The target is a DUF4258 domain-containing protein from Oceanobacillus.

Target sequence: MINIVRQMKMIKKALLNGAIYISDHSKQRMLSRGYQSVDIIRGILSGTINEVQRGFDPVSKADANKFVIEGEDYHGNPIAIVLVESMEGYCLVTTMPPMDKNRFSNVI

Starting Fv, numbered sequentially along each chain: VH: EVQLVESGGGLVQPGGSLRLSCAASGFTVSDDEMTWVRQAPGKGLEWIGYISDDSGSTYYASWAKSRSTISRDTSKNTVYLQMGSLRAEDMAVYYCARRDITDNKLTEAWGQGTTVTVSS VL: AIRMTQSPSSFSASTGDRVTITCQASESTWFNFSWYQQKPGKAPKLLIYYIAFLSSGVPSRFSGSGSGTDFTLTISSLQPEDFATYYCAQFSSSSSRALVFGGGTKVEIK

All structures and binding effects here are computed rather than measured, so they may be mistaken.

## Trial 1: VL F31→V/S93→I

VL F31 sits against a hydrophobic patch of target L15, I20, I22, I40 and I41, while VL S93 grazes target G18 and Y21. Grafting F31→V/S93→I onto the starting design, our first baseline, greatly loosens its predicted grip. The variant has no reliable binding pose, so its contacts can't be read. Valine may be too small for the patch, or isoleucine too bulky at 93.

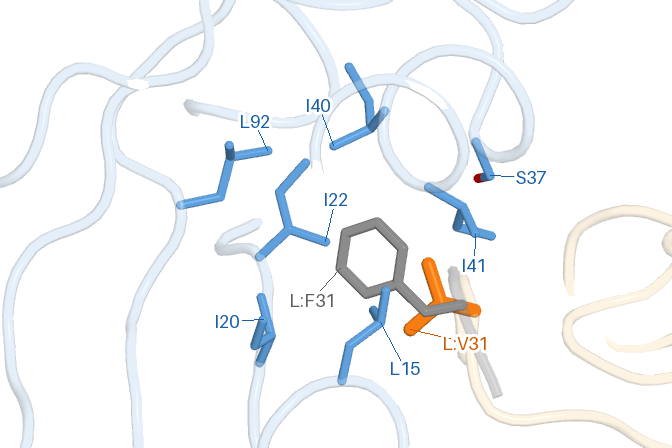
VL F31→V, with the old side chain gray, the new one orange, and target residues including L15, I20, I22, I40 and I41 blue. Throughout, dashed lines are the polar contacts of just the one model drawn; the text counts only contacts that most of the models share.

## Trial 2: VH D32→H/VL F91→R

VH D32 brushes target K13, and VL F91 rests on target N17. With both mutations, the binder is predicted to hold the target about as firmly, so the baseline stays. VH H32 makes no steady contact, and VL R91 lies against target N17 and G18. VL R97 loses its salt bridge and hydrogen bond to target E88, and VL N32 its bond to target L16, apparently at little net cost.

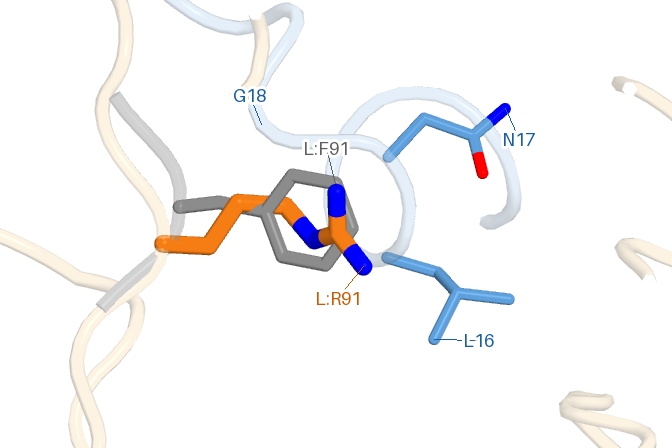
VL F91→R beside target L16, N17 and G18.

## Trial 3: VL W30→E/F91→I

VL W30 spreads over target I22, K27, M30, L31, S37 and I40, with a backbone hydrogen bond to S37. VL F91 contacts target N17. With W30→E/F91→I in place, predicted binding rises, and this becomes the baseline.

VL E30 covers less surface, but it keeps the backbone bond and adds a salt bridge to target K27 and a side-chain hydrogen bond to S37. VL I91 only skims target L16, N17 and G18. Charge pairing at 30 and reduced bulk at 91 could both help, though this trial can't separate them.

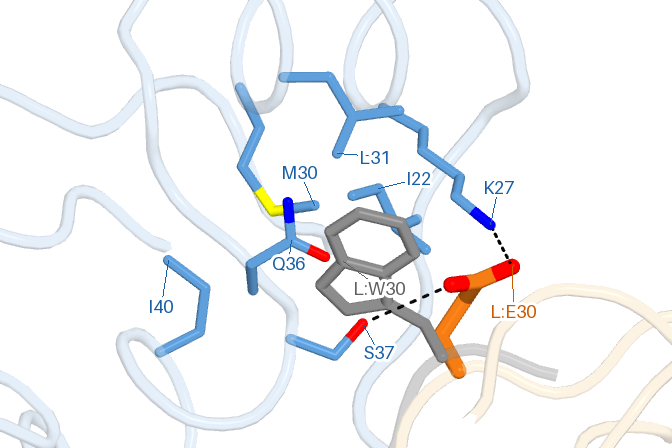
VL W30→E among target I22, K27, M30, L31, S37 and I40.

## Trial 4: VL I51→N

VL I51 has only glancing contact with target S37 and V38. The I51→N variant should bind less tightly than the baseline, and it is dropped. VL N51 still grazes target S37, but VH I101 loses contact with target L16, and VH N104 loses its hydrogen bonds to target K12 and L45. The isoleucine may support CDR-L2 in a way that helps seat the whole Fv.

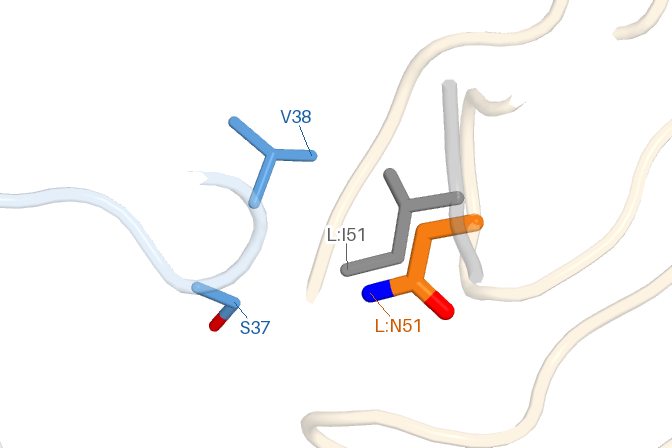
VL I51→N near target S37 and V38.

## Trial 5: VH D53→S

VH D53 lies against target K13 and forms a salt bridge with it. In the model, D53→S seems favorable to binding, and it joins the baseline. VH S53 hydrogen bonds to the same lysine. The contacts don't explain the gain by themselves, but an exposed salt bridge often barely repays the cost of stripping water from its charges, so a small neutral partner may be the better deal.

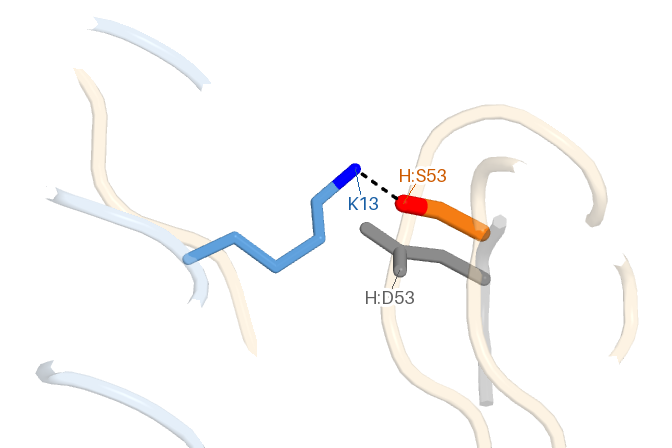
VH D53→S next to target K13.

## Trial 6: VL T29→N/I91→F

VL T29 has no steady target contact, and VL I91 skims target L16, N17 and G18. Grafting T29→N/I91→F onto the baseline sharply loosens its modelled grip, so neither is kept. VL N29 makes no lasting contact, VL F91 presses on target G18, and VH S53 loses its bond to target K13. The ring may crowd the target loop, although either mutation could be responsible.

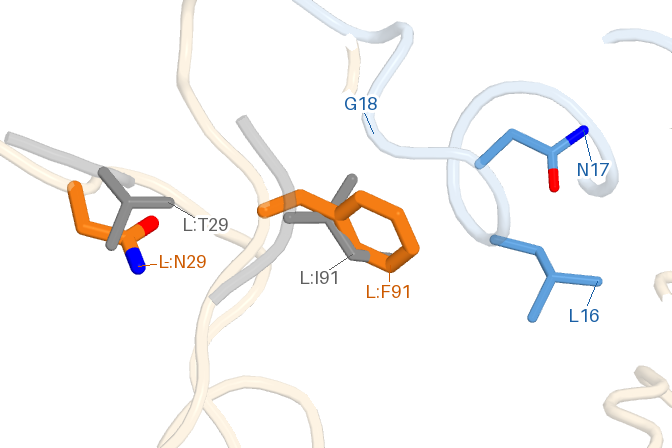
VL T29→N/I91→F with target L16, N17 and G18.

## Trial 7: VL F31→I

In the baseline, VL F31 contacts target L15, I20, S37, I40 and I41. With F31→I, the binder is expected to hold the target about as firmly, and the baseline is unchanged. VL I31 nestles against target I20, I22 and I41, while hydrogen bonds from VH E33 to target N17 and VL Y50 to target L16 drop out. The patch apparently accepts a sizeable aliphatic side chain as readily as a ring.

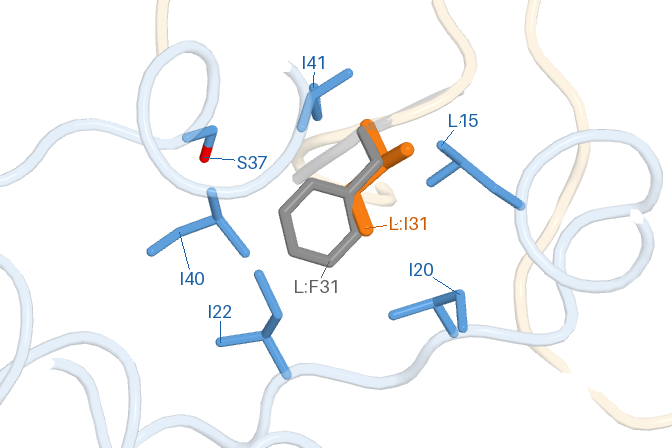
VL F31→I with target L15, I20, I22, S37, I40 and I41.

## Trial 8: VL S96→E/R97→P

VL S96 makes no stable contact, and VL R97 hydrogen bonds to the backbone of target E88. With S96→E/R97→P in place, computed binding falls, and the pair is discarded. VL E96 finds no partner, VL P97 merely brushes target N17, and the bond from VH S53 to target K13 disappears. Proline can't donate arginine's hydrogen bond and may reshape CDR-L3. The more negative loop may also be a poor neighbor for target E88.

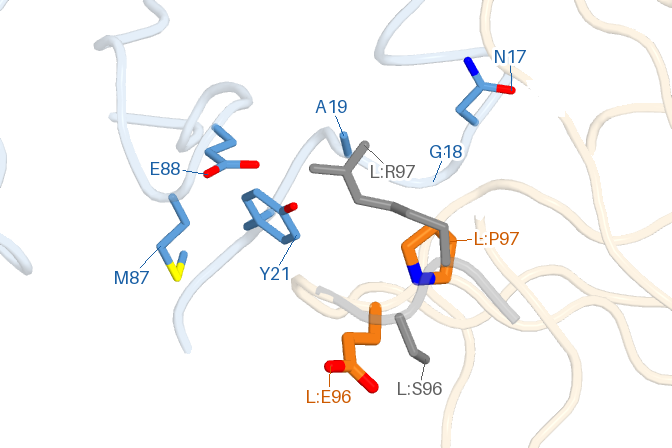
VL S96→E/R97→P near target N17, A19, Y21, M87 and E88.

## Trial 9: VH D100→E/VL E30→R

VH D100 lightly touches target L16. VL E30 contacts target I22, pairs with K27 and bonds through its backbone to S37. The double variant should bind far less tightly than the baseline, which stays. VH E100 still grazes target L16, but VL R30 gives up the glutamate's contacts and only brushes target Y21. Repulsion from target K27 is a likely reason, though the VH mutation may contribute.

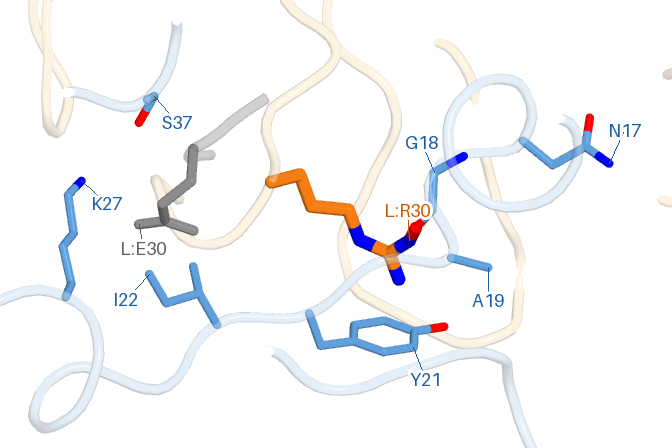
VL E30→R with target Y21, I22, K27 and S37.

## Trial 10: VL I91→F

This time VL I91, which skims target L16, N17 and G18, is changed alone. Placed in the baseline, I91→F seems strongly unfavorable to predicted binding, so isoleucine stays. VL F91 lies against target N17 and G18, and VL R97 gains contacts with target M87 and E88, so more contact doesn't guarantee a better design. Bulk here may keep the rest of the interface from settling. This mutation alone could account for trial 6, and its reverse probably helps in trial 3.

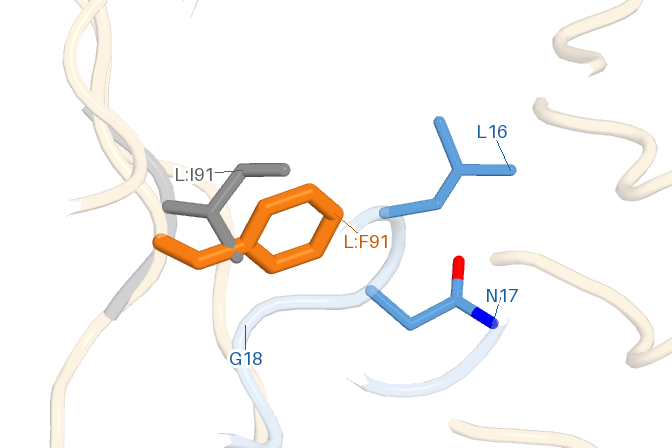
VL I91→F beside target L16, N17 and G18.

## Trial 11: VH Y59→L/VL S93→A

VH Y59 just reaches target E88, and VL S93 rests against target Y21. Grafting both mutations onto the baseline leaves its predicted grip about the same, and they aren't carried forward. VH L59 has no steady contact, VL A93 still meets target Y21, and VL R97 loses its bond to target E88. Neither that bond nor the serine hydroxyl looks essential.

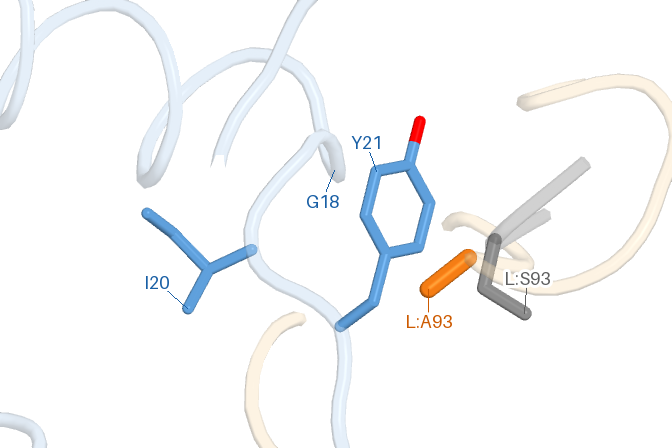
VL S93→A near target G18, I20 and Y21.

## Trial 12: VL F33→L

VL F33 has no consistent contact with the target. With F33→L, the binder is predicted to hold the target less firmly, so phenylalanine stays. VL L33 makes no steady contact either, but neighboring VL N32 loses its hydrogen bond to the backbone of target L15. The ring probably braces CDR-L1 from behind, keeping that asparagine aimed at the target.

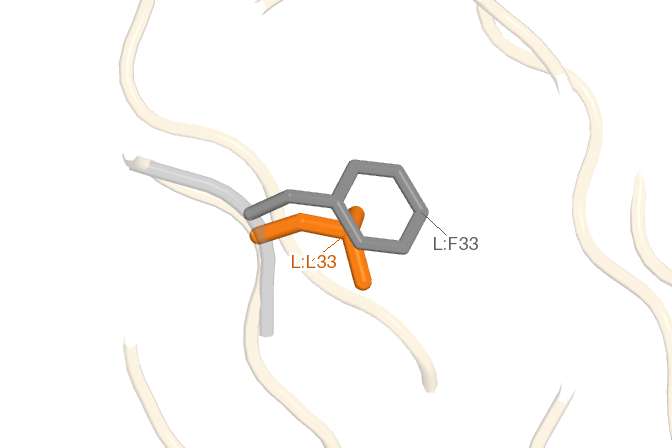
VL F33→L, with no target residue close enough to be drawn.

## Trial 13: VH R99→Y/VL R97→N

VH R99 lies against target L16 and hydrogen bonds to its backbone, while VL R97 bonds to the backbone of target E88. With both replacements in place, modelled binding falls, and the baseline stands. VH Y99 keeps the L16 contact without the bond, and VL N97 only grazes target N17 and G18. Arginine's long reach toward backbone carbonyls may be what is missed, though the cost can't be assigned to either site.

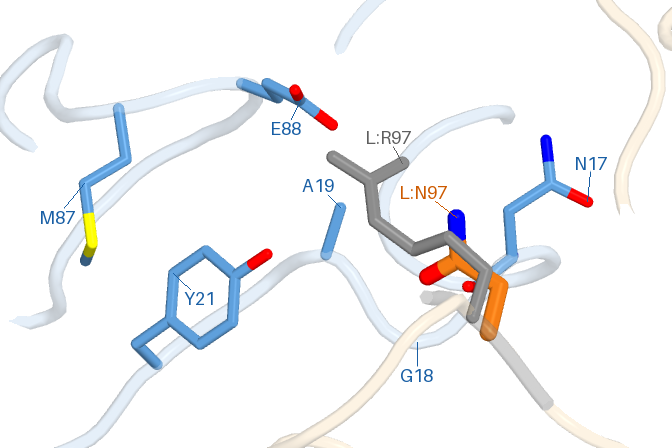
VL R97→N with target N17, G18, Y21 and E88.

## Trial 14: VL T29→N/F31→I

VL T29 has no steady partner, and VL F31 covers target L15, I20, S37, I40 and I41. The T29→N/F31→I variant should bind more tightly than the baseline, and it takes over that role.

VL N29 now brushes target G18 and I20, VL I31 meets target I20, I22 and I41, and VL S93 gains a hydrogen bond to the backbone of target G18. Since F31→I alone is neutral in trial 7, T29→N appears to make the difference in this setting. The smaller residue at 31 may let the asparagine approach the target.

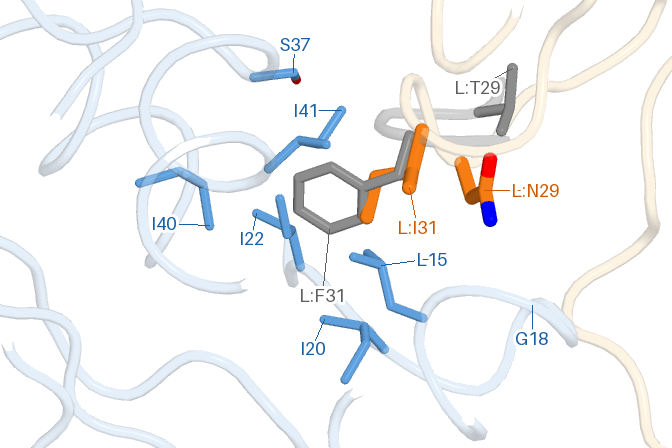
VL T29→N/F31→I among target L15, G18, I20, I22 and I41.

## Trial 15: VH Y50→H/VL S93→G

VH Y50 lightly touches target N17, while VL S93 bonds to target G18 and rests on Y21. Placed in the baseline, this pair seems inconsequential for predicted binding and isn't kept. VH H50 still grazes target N17, and VL G93 hydrogen bonds through its backbone to target Y21, which may make up for the serine's lost bond.

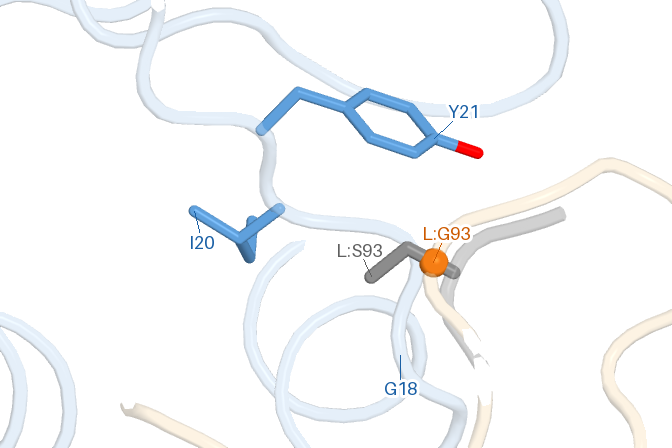
VL S93→G beside target G18, I20 and Y21.

## Trial 16: VH N104→E/VL F53→Q

VH N104 contacts target L45, and VL F53 lies across target V38, I41, R42, L45 and Y74. Grafting both mutations onto the baseline greatly loosens its computed grip, so they are dropped. VH E104 forms a salt bridge with target R42 and touches L45 and S46, but VL Q53 hardly reaches target R42 and Y74. Hydrogen bonds from VL Y50 to target L15 and VL S93 to target G18 also go. The new charge pair probably can't replace an aromatic ring covering a largely hydrophobic surface.

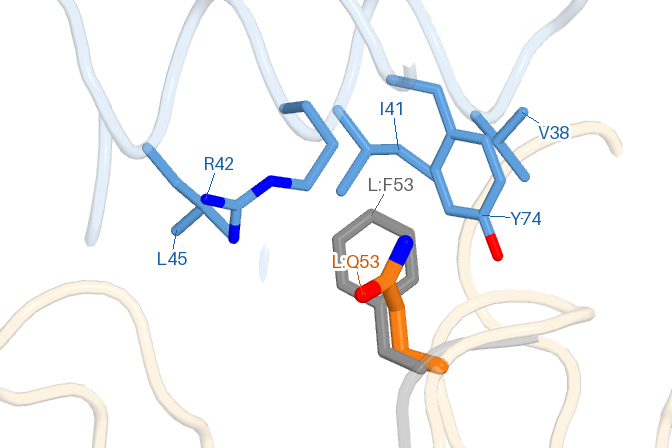
VL F53→Q with target V38, I41, R42, L45 and Y74.

## What the predictions favor

The best design comes from trial 14 and is predicted to bind far better than the start. It carries VH D53→S and VL T29→N/W30→E/F31→I/F91→I.

Final sequence: VH: EVQLVESGGGLVQPGGSLRLSCAASGFTVSDDEMTWVRQAPGKGLEWIGYISSDSGSTYYASWAKSRSTISRDTSKNTVYLQMGSLRAEDMAVYYCARRDITDNKLTEAWGQGTTVTVSS VL: AIRMTQSPSSFSASTGDRVTITCQASESNEINFSWYQQKPGKAPKLLIYYIAFLSSGVPSRFSGSGSGTDFTLTISSLQPEDFATYYCAQISSSSSRALVFGGGTKVEIK

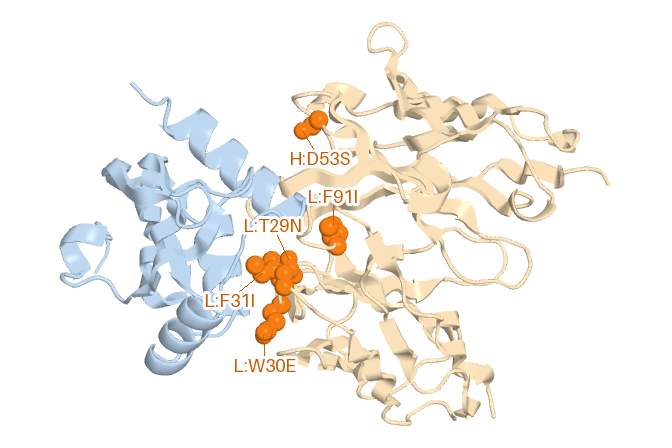
The final complex, with the target pale blue, the binder pale orange and the side chains that differ from the start as orange spheres.

The predictions favor hydrophobic cover across the target's nonpolar face: isoleucine or phenylalanine at VL 31 against target I20 and I41, VL Y50 and F53 around target I41 and L45, and VH I101 and L106 on target L16. VL N32, VL Y50 and VH R99 add hydrogen bonds to the backbone around target L15 and L16. Several of these residues are never varied, so their importance is inferred from contacts alone.

Around that core, the favored choices are glutamate at VL 30 facing target K27, serine at VH 53, asparagine at VL 29 alongside VL I31, and isoleucine at VL 91. Small residues are tolerated at VL 93. VL F33 and I51 are worth keeping despite having little direct contact.

The clearest thing to avoid is phenylalanine at VL 91. On the weaker evidence of paired mutations, the predictions also disfavor a positive charge at VL 30, a polar replacement for VL F53, valine at VL 31 with isoleucine at VL 93, and giving up the arginines at VH 99 and VL 97.